# Editing a minibinder against UPF0251 protein H5T46_00065

The target is the archaeal UPF0251 protein H5T46_00065.

Target sequence: MPRRARRRIGCHPKCLMFKPRGIPGRELEHVVLKLQEIEAMRLVDLEGLTQEEAAEKMGVSRKTLWMDLKSGRRKVVDALVNGKAILIEGIDAP

Starting binder: GSDEEIERQAARVFAQLVAADKNGGDEKLMLQFELTSAAEWARFLKAFARLRREYEKENGGKVSETFKRLIEIVEVLLRLAERALAAQ

Every structure and outcome here is a computational prediction, and none is a laboratory measurement.

## E27->L

Binder loop residue E27 forms a backbone hydrogen bond with target C15. What happens when it becomes leucine?

Result: The mutant is predicted to bind far worse, with no reliable placement on the target. Leucine can form the same backbone bond, so that contact does not explain the loss. The starting design remains the current lead.

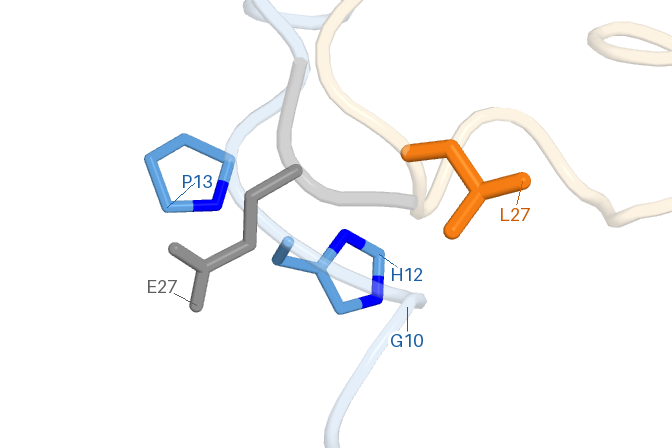
E27->L is overlaid on the earlier pose, with the old side chain gray, the new one orange, and target G10, H12 and P13 blue. Each close-up shows one of several predicted models, with close polar atoms joined by dashes; the text follows the consensus of the predictions, so the two can differ.

## E27->Q, F33->E and R79->V

Binder E27 bonds to target C15, the binder strand's F33 rests against target F18, and R79 in the binder's third helix touches target L46. How do glutamine, glutamate and valine fare in their places?

Result: Together they are predicted to be strongly deleterious and are dropped. No dependable pose emerges. A charge beside target F18 may be costly, but this mutant cannot separate the edits.

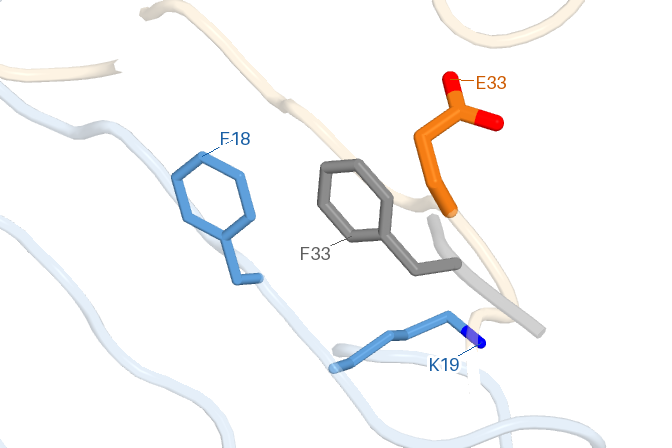
F33->E is shown with target F18 and K19.

## L80->T

Binder L80, in the third helix, lies against target M41 and L46. What does a smaller, more polar threonine do here?

Result: The edit is predicted to strengthen binding, and the mutant becomes the current lead. Threonine still touches target M41 and trades target L46 for V76, while binder E72 reaches target R42. The smaller side chain may let the helix settle differently.

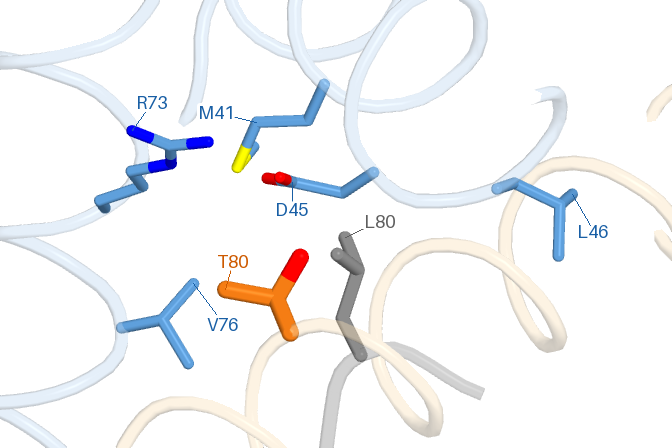
L80->T appears among target M41, D45, L46, R73 and V76.

## L29->S

On the binder's strand, L29 contacts target L16 and forms backbone hydrogen bonds with target C15 and M17. How does serine compare?

Result: Predicted binding is far worse, so leucine stays. Serine keeps the bond to target M17 but loses both other partners. A small polar residue probably cannot hold this end of the strand in place.

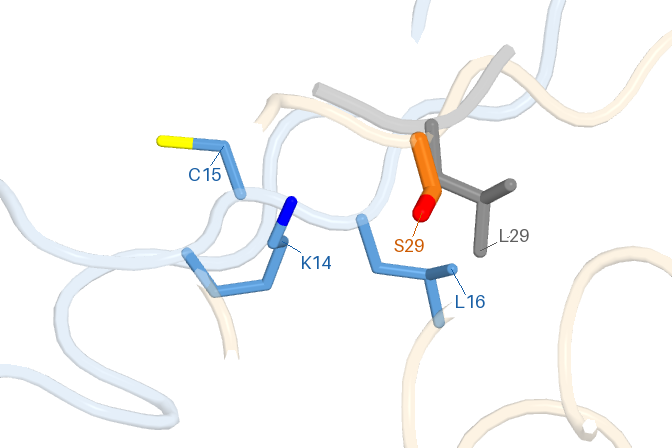
L29->S is drawn beside target K14, C15 and L16.

## F33->E

Binder F33 now touches target F18, K19, P20 and L80, and its backbone pairs with target K19 and R21. What does glutamate do as the only edit?

Result: It is predicted to weaken binding greatly and is discarded. Glutamate merely grazes target K19, P20 and R21, and binder Q32 loses its hydrogen bond to target K19. This largely nonpolar patch likely offers little compensation for taking a charge out of water.

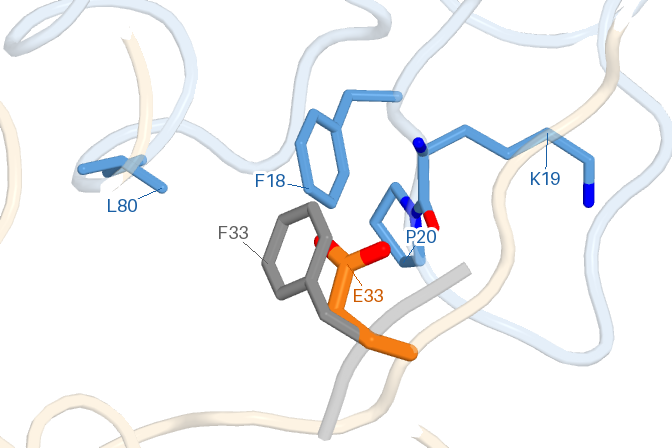
F33->E is shown with target F18, K19, P20 and L80.

## F33->Y

Tyrosine adds a hydroxyl to the same binder ring, which lies against target F18, K19, P20 and L80. How does the interface respond?

Result: This mutant is predicted to bind better and takes over as the current lead. The ring keeps those contacts except target L80, and the backbone pairing survives. An aromatic residue seems to suit the patch, though no new hydrogen bond explains tyrosine's advantage.

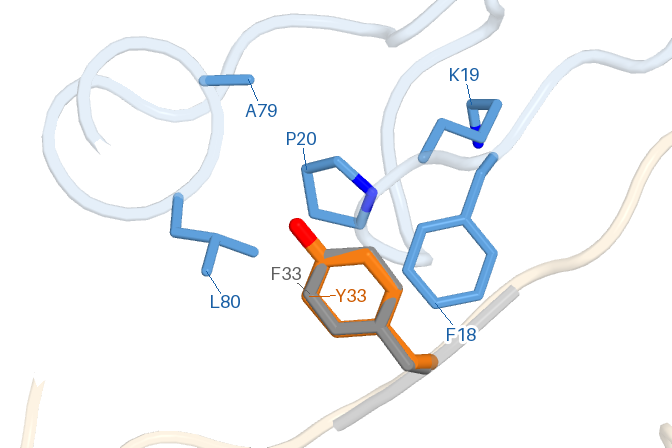
F33->Y appears with target F18, K19, P20, A79 and L80.

## L31->R

In the middle of the binder's strand, L31 nestles against target L16 and F18 while its backbone bonds to target M17 and K19. What follows from an arginine here?

Result: The edit is predicted to be highly deleterious and is left behind. The backbone bonds and the contact with target F18 persist, but the contact with target L16 disappears. Strand pairing alone seems insufficient when a charge faces these hydrophobic residues.

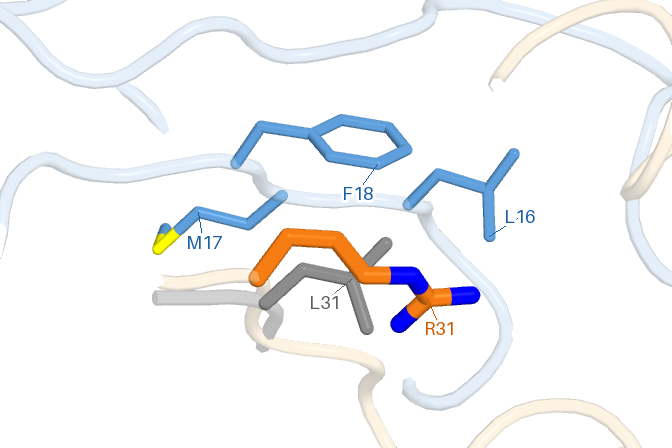
L31->R is drawn with target L16, M17 and F18.

## A49->R, E75->A and V76->T

In the binder's second helix, A49 has no lasting target contact. In its third, E75 brushes target L46, and V76 touches target I38, M41 and R42. What do arginine, alanine and threonine, respectively, change?

Result: The combination is predicted to be beneficial, and all three edits enter the current lead. Binder R49 has no steady partner, A75 settles against target L46, and binder T76 retains target M41 and R42. Binder R79 gains a hydrogen bond to the backbone of target D45. The helix may sit more snugly, but no single edit can take the credit.

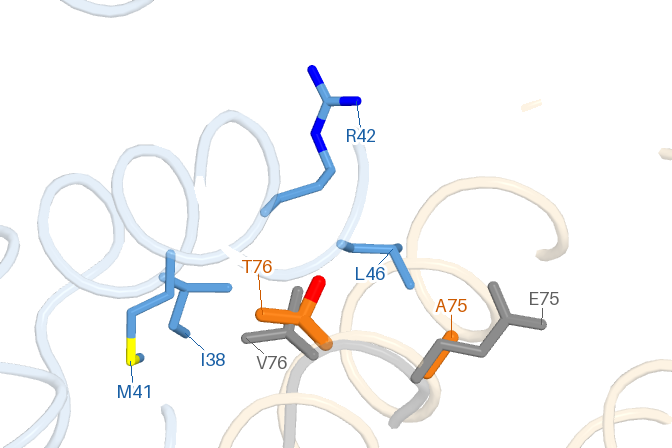
V76->T and E75->A are shown with target I38, M41, R42 and L46.

## L29->I

Binder L29 still touches target L16 and pairs with target C15 and M17. What difference does its isomer isoleucine make?

Result: The swap is predicted to be neutral and is not kept. Isoleucine preserves both backbone bonds and leans on target K14 instead of L16. Set beside serine, this suggests that hydrophobic bulk matters more than the exact partner.

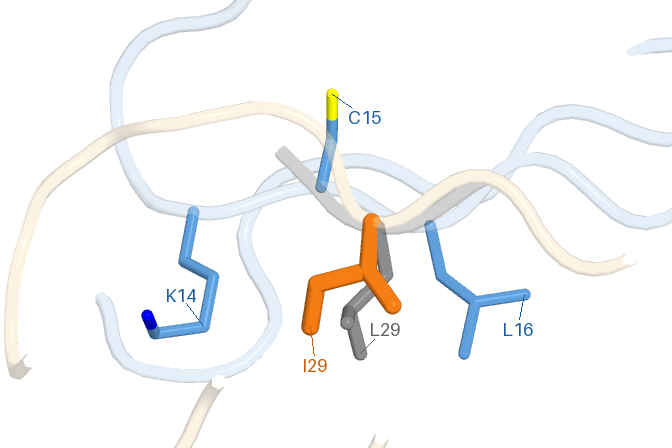
L29->I appears beside target K14, C15 and L16.

## T66->R

Binder T66, early in the third helix, contacts target K14. What does a long, positive arginine bring?

Result: Predicted binding is about the same, and threonine stays. Arginine forms a salt bridge with target D92, and binder D26 forms another with target K14. Competition from water may leave these pairs little net value.

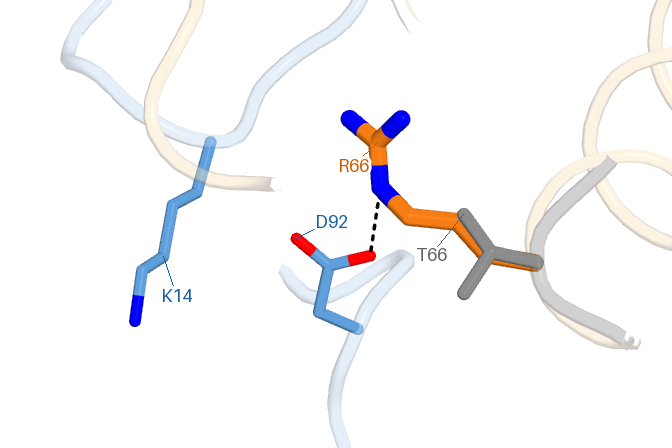
T66->R is drawn with target K14 and D92.

## E72->N

On the same binder helix, E72 lies against target R42 and forms a salt bridge with it. What happens when asparagine removes the charge?

Result: The mutant is predicted to bind about equally well, leaving the current lead in place. Asparagine still touches target R42 without the salt bridge, so that charge pair appears dispensable.

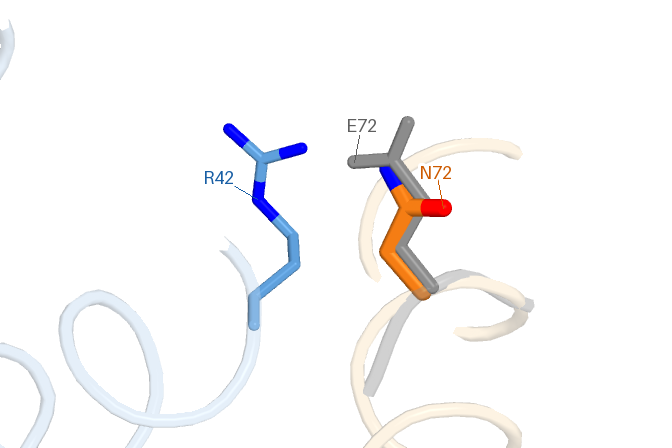
E72->N is shown beside target R42.

## A75->M

Binder A75 meets target L46 with only a methyl side chain. How does the longer methionine fare?

Result: Little change in binding is predicted, so alanine remains. Methionine touches the same target leucine and finds no further partner, which may be why its bulk adds nothing.

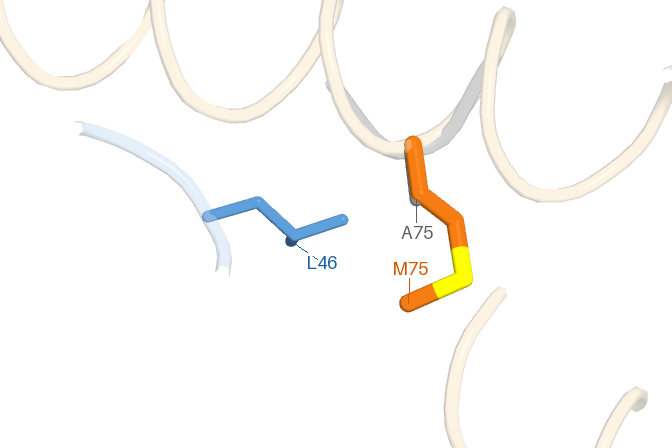
A75->M appears next to target L46.

## T76->L

Binder T76 sits against M41 and R42 on a target helix. What does a larger, nonpolar leucine do?

Result: It is predicted to weaken binding, and threonine is retained. Leucine reaches target I38, but binder A75, R79 and T80 lose their packing against target L46, D45 and M41, respectively. The extra bulk probably pushes these neighbors away.

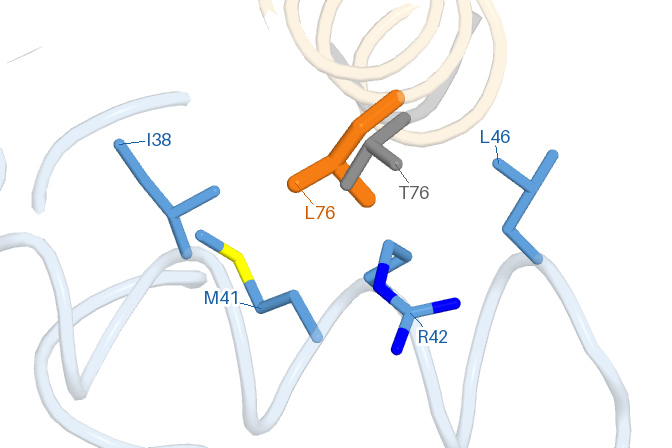
T76->L is drawn among target I38, M41, R42 and L46.

## D26->T

In the binder's loop before the strand, D26 only skims target P13. What comes of an uncharged threonine?

Result: This edit is predicted to be neutral and is set aside. Threonine makes just glancing contact with target P13 and K14, suggesting a peripheral position.

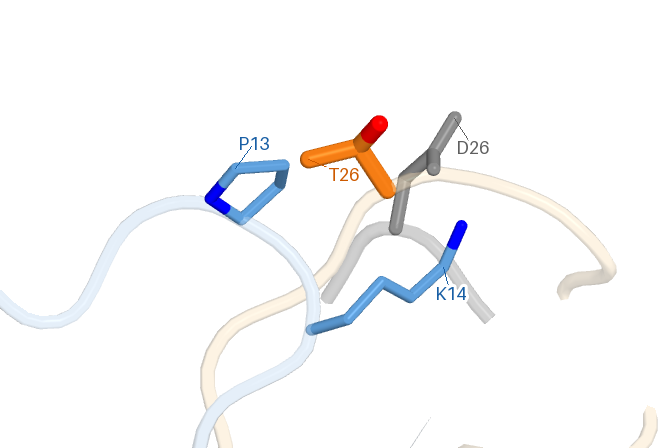
D26->T is shown near target P13 and K14.

## R83->Q

Late in the third helix, binder R83 forms a salt bridge with target D45 but also lies near the like charge of target R73. How does glutamine shift the balance?

Result: Binding is predicted to hold roughly steady, and arginine stays. Glutamine touches target D45 and hydrogen-bonds to it. Losing an attraction and a repulsion together may cancel out.

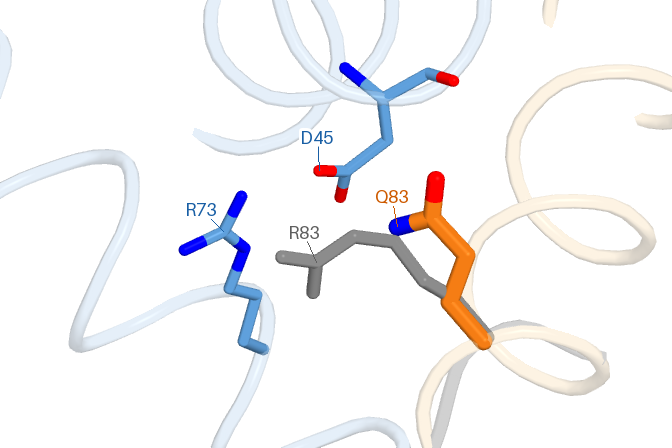
R83->Q appears with target D45 and R73.

## R69->K

From the third helix, binder R69 rests on target loop residue I91 and hydrogen-bonds to its backbone. How does lysine compare?

Result: The mutant is predicted to bind similarly and does not replace the current lead. Lysine reproduces both interactions, so either long, positive side chain seems to serve.

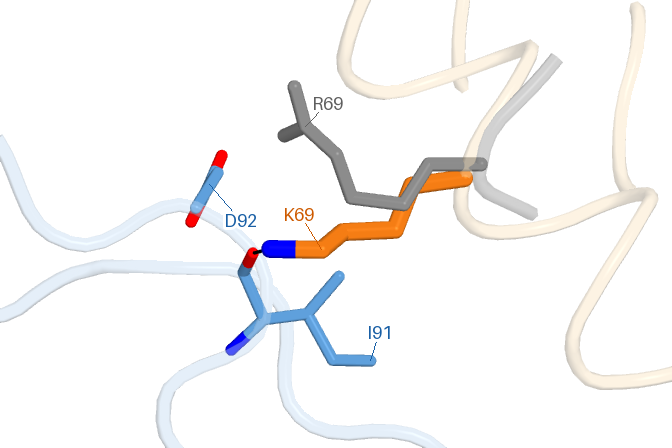
R69->K is drawn with target I91 and D92.

## L77->K

Binder L77, also in the third helix, presses against target F18. What does lysine do here?

Result: It is predicted to be severely deleterious, so leucine stays. The complex cannot be modelled with confidence, leaving the new contacts unknown. A charge buried in the hydrophobic center is the likely cause.

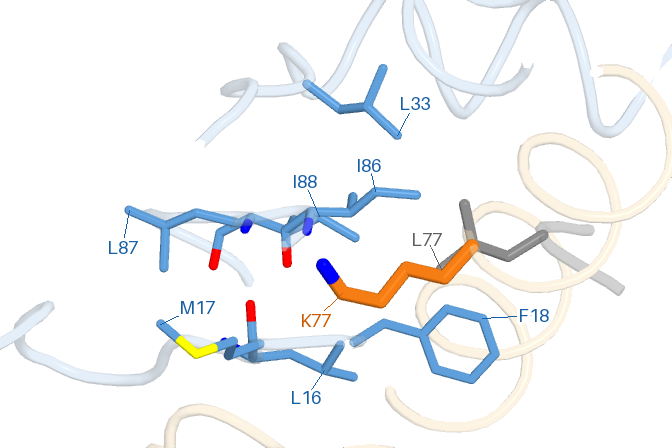
L77->K is overlaid on the earlier pose, near target residues including L16, F18, L33 and I88.

## The final design and what the target wants

The best design carries A49->R, E75->A, V76->T, F33->Y and L80->T, and is predicted to bind far better than the start.

Final binder: GSDEEIERQAARVFAQLVAADKNGGDEKLMLQYELTSAAEWARFLKAFRRLRREYEKENGGKVSETFKRLIEIVATLLRTAERALAAQ

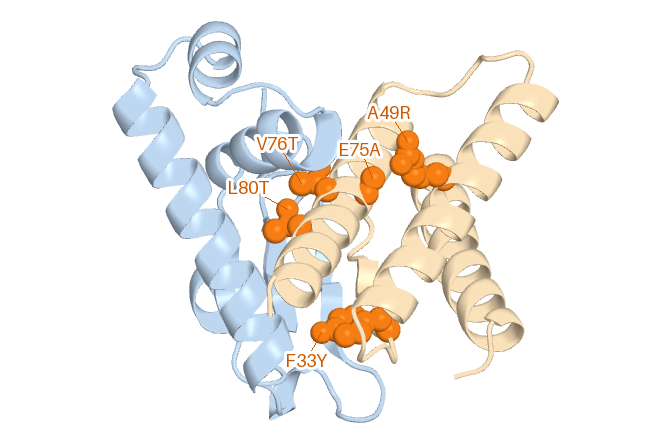
The final complex shows the target in pale blue and the binder in pale orange, with side chains changed from the start as orange spheres.

The predictions favor a binder strand that pairs with the target backbone from C15 to R21 and covers the hydrophobic patch around target L16 and F18. On the binder, this means leucine or isoleucine at 29, leucine at 31, and an aromatic ring at 33, preferably tyrosine, with L77 joining from the third helix. Along that helix, compact threonine is favored over leucine at 76 and 80, both facing target M41.

Binder positions 26, 66, 69, 72, 75 and 83 tolerate the single edits tried, and adding or removing salt bridges there hardly changes predicted binding. The predictions argue against charges at binder 31, 33 and 77, serine at 29 and, for unclear reasons, leucine at 27.